User: A glutamate on a short helix sits in the middle of this site, on a MoaD/ThiS family protein from Bacillota.

The target is: MQVRVKPVSYLKKYLPEGEKVMVKELTAPVTVAELLALCGFPEELQPLVTVNGRRKKLDYRVADGDEILIAPPAAGG

The starting nanobody is: QVQLQESGGGLVQPGGSLRLSCAASGTSISRNGMGWYRQAPGKERELVASILSSGDTVYAESVEGRFTISRDNVKNTLYLQMNSLKPEDTAMYYCRDFITRSWGQGTQVTVSS

This is the structural model for those sequences.
């Protein structure tokens, strides 16, 4: 299965050189938490994550063809 | 509460082997993805090996073919077998539960002649 991970804003610096999305080949569904770790985002980052345009939590399991958007944390509270 | 305790580090010559252990409590490692990270002096922590909740394993390019991550669900313990060790593998090694985002205390690995 394959998912597309799109960091936005200043998180684009974590993209592979010359890429606009990260394409992850997976043999089975993974959680959002696992996906963040595999993509190499800072461990202290608490990003906003949407899957196909809907906000999801760390324990959500992604499915084949999912488009995952990773955005900076919500503005300071 | 989640607790992670690493062990098995030490001093080893280049080409040697070590097996790291991470004993977990307060979480089930069989249901969560787990990872081994390392941090050398002056560098950021980097993920070197993962075992996903699916059972799949993923390795950083720098350790692929030399390191093997595994788990024992009965003992609730994560392992990292490190073979063909190099001086650049010298670092503090940490295990992490990806869901709880917990860290262990770390175990030092030093590869030097």

How do they meet?

Model: Every structure and binding effect here is computed, not measured. Numbering runs sequentially along each chain. That glutamate, the target's E34, hydrogen-bonds to binder G33 and S53. Nearby, target A37 and L38 offer a nonpolar patch, while the loop carrying E43 meets binder R96 and R101. This design is the first baseline.

User: What does L52->Y do? That CDR2 leucine rests against target E34 and L38.

Model: Predicted affinity is lower, and no reliable pose emerges. Tyrosine may be too bulky for this spot beside the helix.

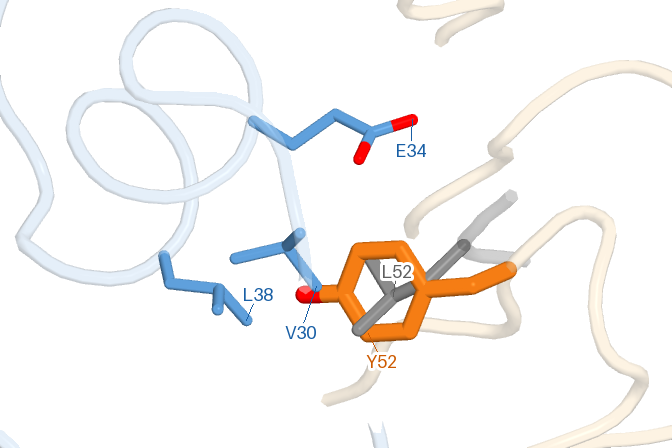
L52->Y near target V30, E34 and L38, with the old side chain gray, the new one orange and the target blue. Throughout, dashed lines are the polar contacts of just the one model drawn; the text follows the consensus of the predictions, so the two can differ.

User: And S54->L, D56->T and R101->L together? S54 grazes target A28 and P29, D56 hydrogen-bonds to T27, and R101 to the backbone of E43 and L45.

Model: This candidate is less likely to bind, by the model, and its placement is uncertain. Leucine cannot make arginine's hydrogen bonds, but any of the edits could be responsible.

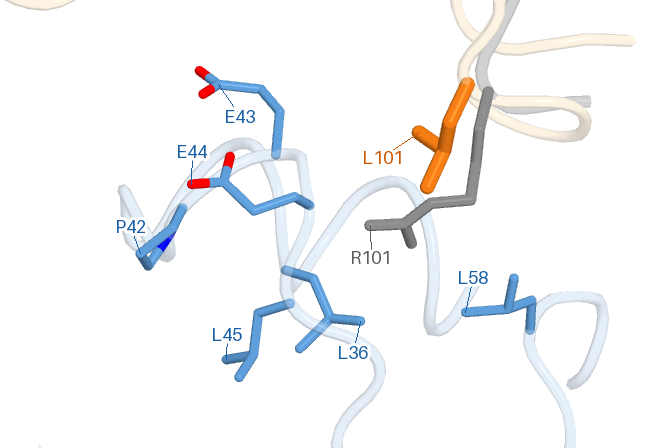
R101->L laid onto the baseline pose, near target E43, E44 and L45.

User: What about S28->T, in CDR1, where serine has no lasting target contact?

Model: Computed binding is essentially unchanged, so the baseline stays. Threonine also makes no lasting contact, which probably explains it.

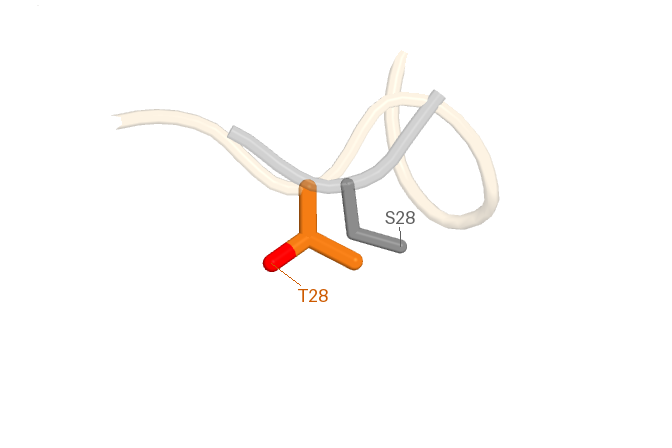
S28->T, with no target residue near enough to draw.

User: Suppose the serine grazing target A28 and P29 changes alone, as S54->W?

Model: That is expected to hurt. No dependable pose results, perhaps because the large indole crowds the target's loop.

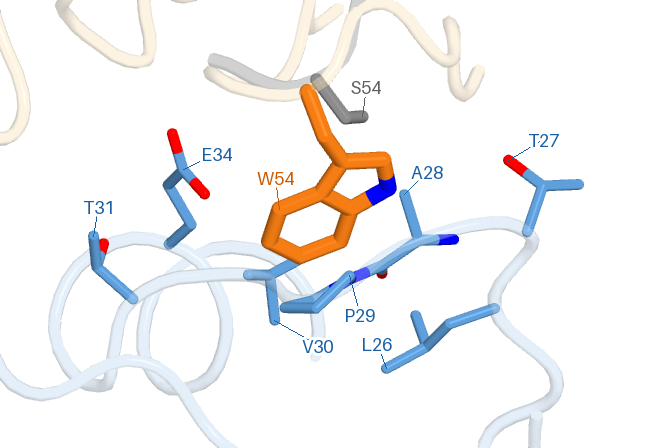
S54->W laid onto the baseline pose, near target A28, P29 and V30.

User: How about S28->T, T57->K and I99->D? Only I99, in CDR3, keeps a target contact, against D59.

Model: Predicted affinity is much higher, and this becomes the baseline. D99 hydrogen-bonds to target T31, though it lies near the like-charged E34. Binder T28 and K57 make no steady contact. CDR2 gains contacts with target T27, A28 and V30, while binder G33 loses its bond to E34, and framework Y37 and L47 lose their packing. A polar residue at 99 plausibly suits T31, but the credit cannot be separated from K57.

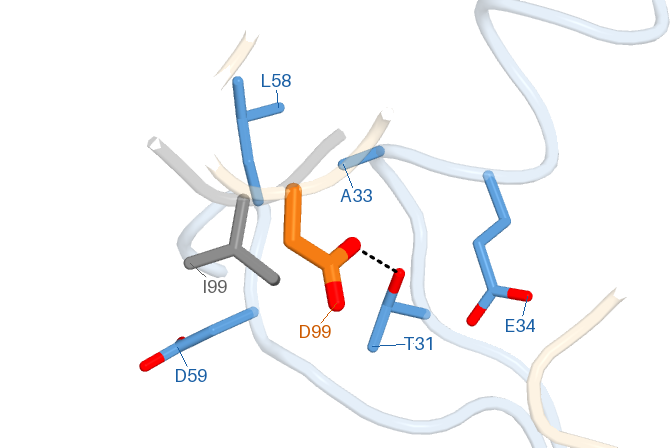
I99->D near target T31, E34 and D59.

User: Then D99->N, replacing the aspartate that bonds to target T31 beside E34?

Model: Computed binding goes up, making this the baseline. Asparagine keeps the T31 bond, and binder G33 regains its backbone bond to E34. The amide likely preserves the useful hydrogen bonding while removing the charge repulsion.

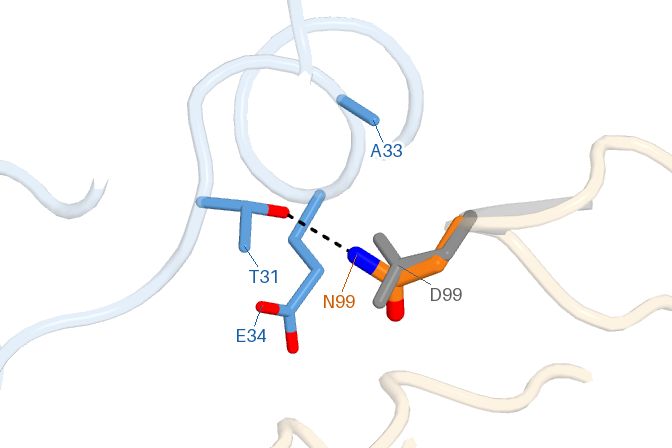
D99->N near target T31, A33 and E34.

User: What of L52->F, S53->K and R96->W? L52 lies against target V30 and L38, S53 bonds to E34 and R61, and R96 holds E43.

Model: The candidate is predicted to bind far more weakly, with no trustworthy pose. Lysine may be repelled by target R61, and the rings may not fit, but the causes are entangled.

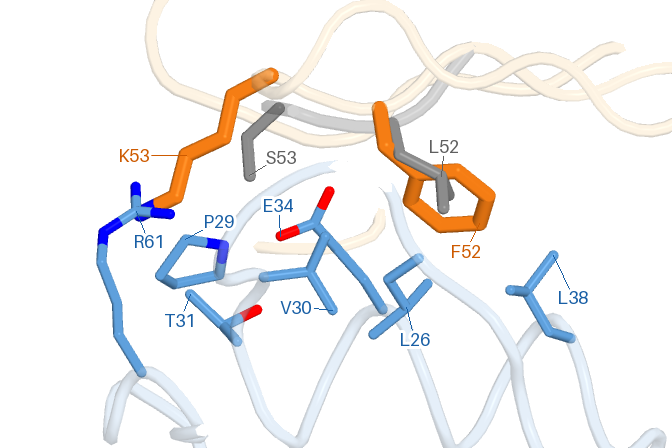
L52->F and S53->K laid onto the baseline pose, near target V30, E34, L38 and R61.

User: And F98->L? The CDR3 phenylalanine covers target E34 and A37.

Model: It is expected to help, and it joins the baseline. Leucine keeps the A37 contact, binder N99 now packs against E34, and framework R45 forms a salt bridge with target E43, although R101 loses its bond to that residue's backbone. The smaller side chain may let its neighbours settle more favorably.

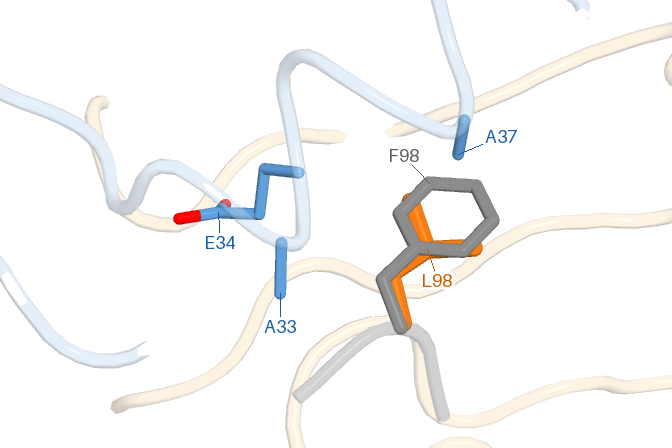
F98->L near target A33, E34 and A37.

User: What happens with G33->A, R96->F and N99->D? G33 bonds to target E34, R96 holds E43 and salt-bridges E44, and N99 touches T31 and E34.

Model: Computed binding drops sharply, and the model cannot place the nanobody reliably. Phenylalanine cannot form the salt bridge, and aspartate restores an acid near E34. Both may contribute, as may alanine's added methyl.

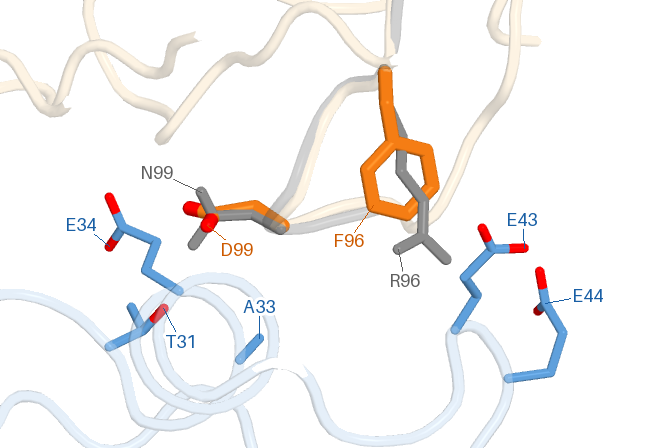
N99->D and R96->F laid onto the baseline pose, near target T31, E34, E43 and E44.

User: How do R31->Y, L98->F and N99->R fare? Binder R31 brushes target R61, L98 sits on A37, and N99 touches target T31 and E34.

Model: Predicted affinity is far lower. Y31 gains a backbone hydrogen bond with R61, and F98 covers E34 and A37, but R99 finds no steady partner. The salt bridges from binder R45 and R96 disappear. These polar losses probably outweigh the gains, and a positive charge near E34 does not guarantee pairing.

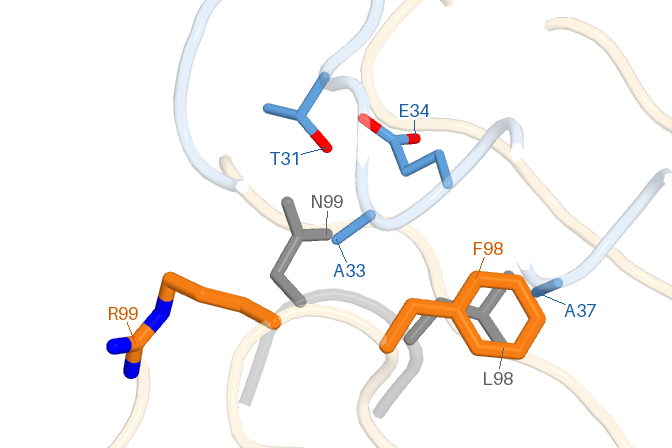
L98->F and N99->R near target T31, E34 and A37.

User: Consider D56->E, V58->H and N99->I. D56 bonds to target T27 and leans on L26, V58 meets L38, and N99 bonds to T31.

Model: By the model, this is much less likely to bind. E56 keeps the T27 bonds but leaves L26, H58 still meets L38, and I99 touches T31 without bonding. Binder G33's bond, R45's salt bridge and S54's packing also go. Lost hydrogen bonding at 99 is one plausible cause.

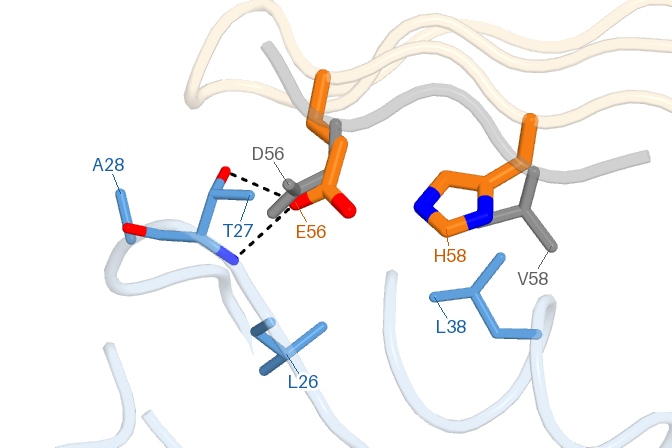
D56->E and V58->H near target L26, T27 and L38.

User: What about L98->I alone, at the leucine on target A37?

Model: It is expected to hurt badly. Isoleucine touches both E34 and A37, and binder R101 regains its E43 bond, but G33 loses E34 and R45 loses E43. Branching nearer the backbone may displace the neighbours, so shape seems to matter even at equal size.

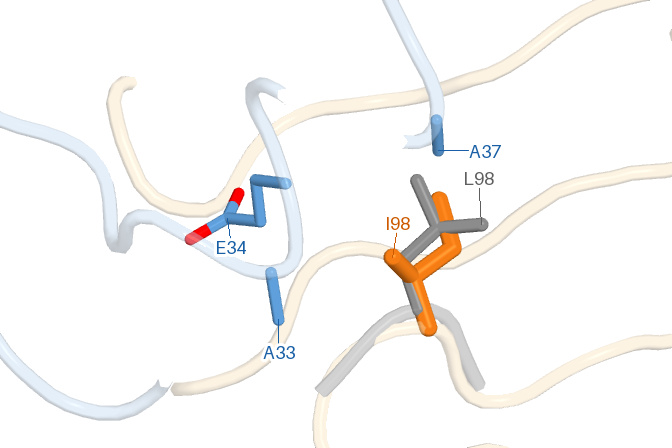
L98->I near target A33, E34 and A37.

User: And S54->A, where serine now rests on target A28?

Model: Computed binding falls a long way. Alanine still meets A28, while binder G33 loses its E34 bond and D56 leaves target L26. The hydroxyl may help shape CDR2, but the contacts do not explain so large an effect.

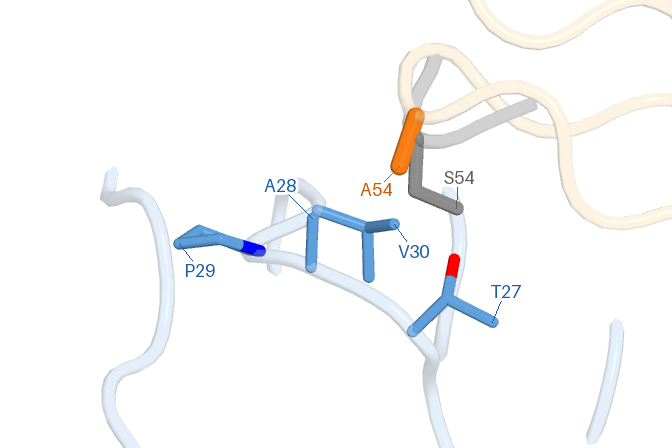
S54->A near target T27, A28 and P29.

User: What if that same serine on target A28 takes a ring, S54->Y?

Model: Predicted binding is much weaker. Tyrosine reaches P29 as well as A28, while binder D56 again leaves L26. Since alanine also fares poorly, bulk cannot be the whole reason; serine may support a particular loop shape.

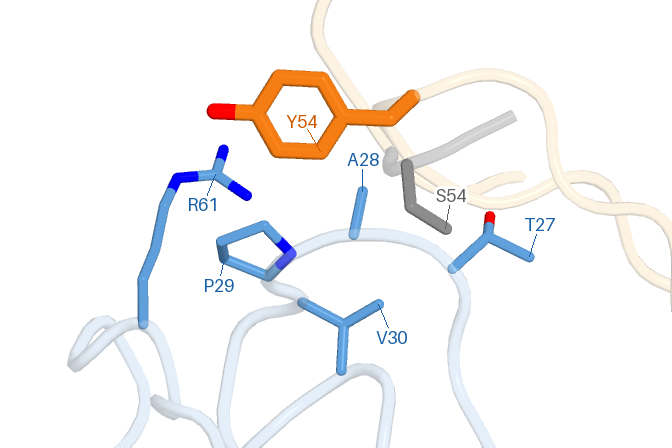
S54->Y near target A28, P29 and R61.

User: How about R31->D, R96->N and R101->Y? R31 skims target R61, R96 holds E43 and E44, and R101 bonds to L45's backbone.

Model: Predicted affinity falls steeply. The pose shifts, D31 and N96 have no steady contacts, and Y101 rests on E43. Binder G33 and N99 both lose E34. Stripping positive charge from a binder facing an acidic loop is a likely cause.

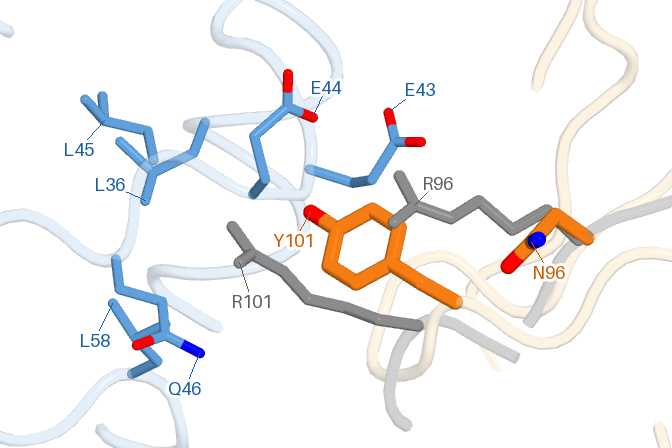
R101->Y and R96->N near target E43, E44 and L45.

User: And S53->Q, L98->Y and R101->N? S53 bonds to target E34 and R61, L98 meets A37, and R101 bonds to L45.

Model: The model rates this candidate far less likely to bind and finds no convincing pose. Glutamine may be too long for serine's bonds, tyrosine too large and asparagine too short, though none is tested alone.

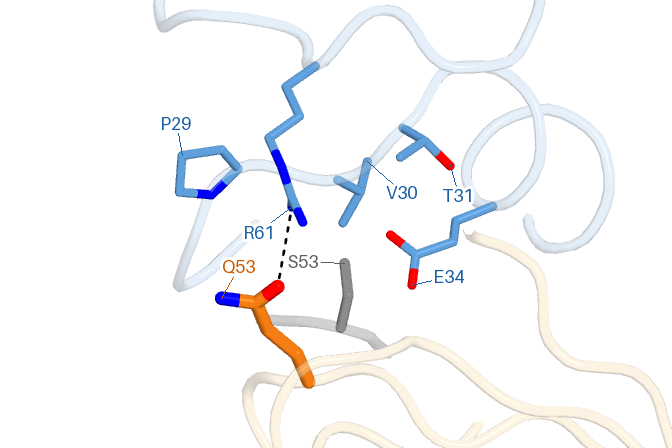
S53->Q near target T31, E34 and R61.

User: What do V58->I, R96->Y and N99->K give? V58 touches target L38, R96 holds E43 and E44, and N99 touches T31 and E34.

Model: Computed binding goes far down, leaving no credible pose. Every candidate replacing R96 fares poorly, which suggests its charge matters, but each carries other edits too.

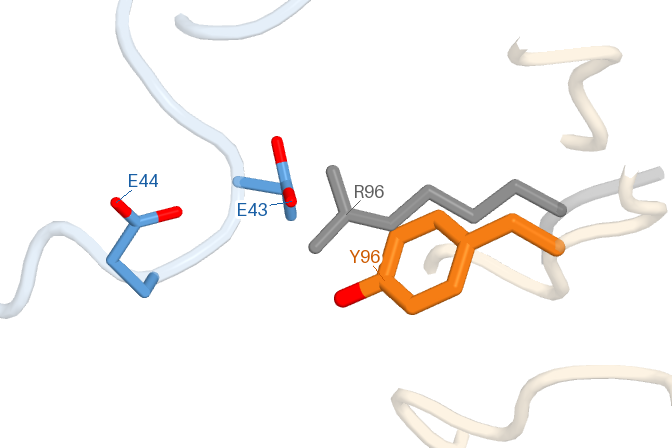
R96->Y near target E43 and E44.

User: And S53->V, S54->N and D56->N? S53 bonds to target E34 and R61, S54 rests on A28, and D56 meets L26 and T27.

Model: Together they are expected to hurt severely, and the pose is unresolved. Valine lacks serine's hydrogen-bonding hydroxyl, and the asparagines may further disturb CDR2.

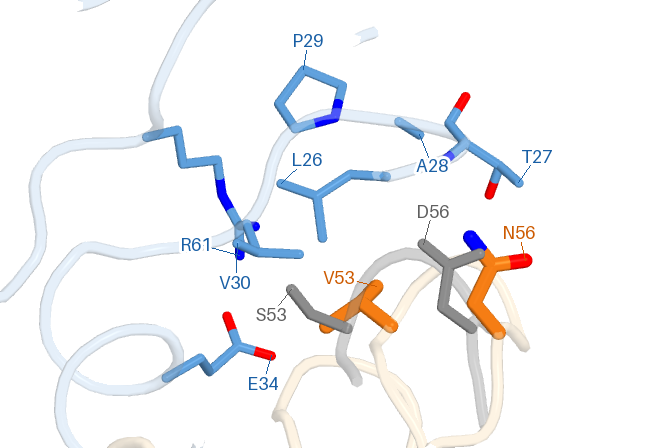
S53->V and D56->N laid onto the baseline pose, near target T27, E34 and R61.

User: Which design comes out best, and what does this target want?

Model: The best carries S28->T, T57->K, I99->N and F98->L. Its predicted affinity is far above the start's, and its modelled interface is confident.

Its sequence is: QVQLQESGGGLVQPGGSLRLSCAASGTTISRNGMGWYRQAPGKERELVASILSSGDKVYAESVEGRFTISRDNVKNTLYLQMNSLKPEDTAMYYCRDLNTRSWGQGTQVTVSS

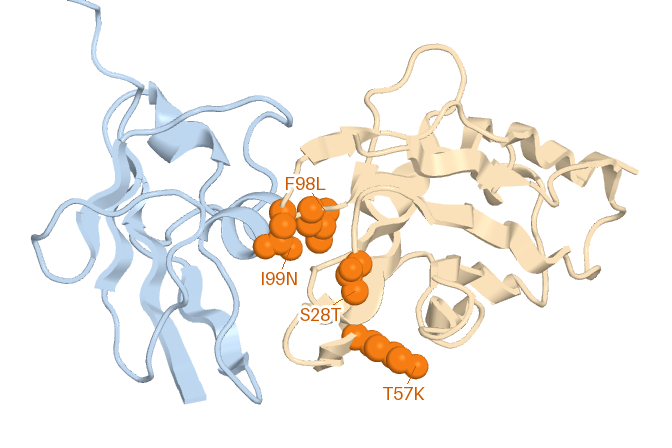
The final complex, with the target pale blue, the binder pale orange and the changed side chains as orange spheres.

Around target E34, the predictions favor compact hydrogen-bonding partners: binder G33's backbone, S53, which also reaches target R61, and a neutral N99 bonded to target T31. On the nonpolar patch, they favor leucine at binder 98 against A37, with L52 and V58 against L38. Along target L26 to A28, they favor keeping binder S54 and D56. The acidic E43 and E44 suit binder R45 and R96, supported by W103 and by R101's bond to target L45.

They disfavor rings at binder 52 and 54, alanine at 54, phenylalanine or isoleucine at 98, and an acid at 99. Replacing S53, R96 or R101 also looks unfavorable, although that evidence comes only from combined edits.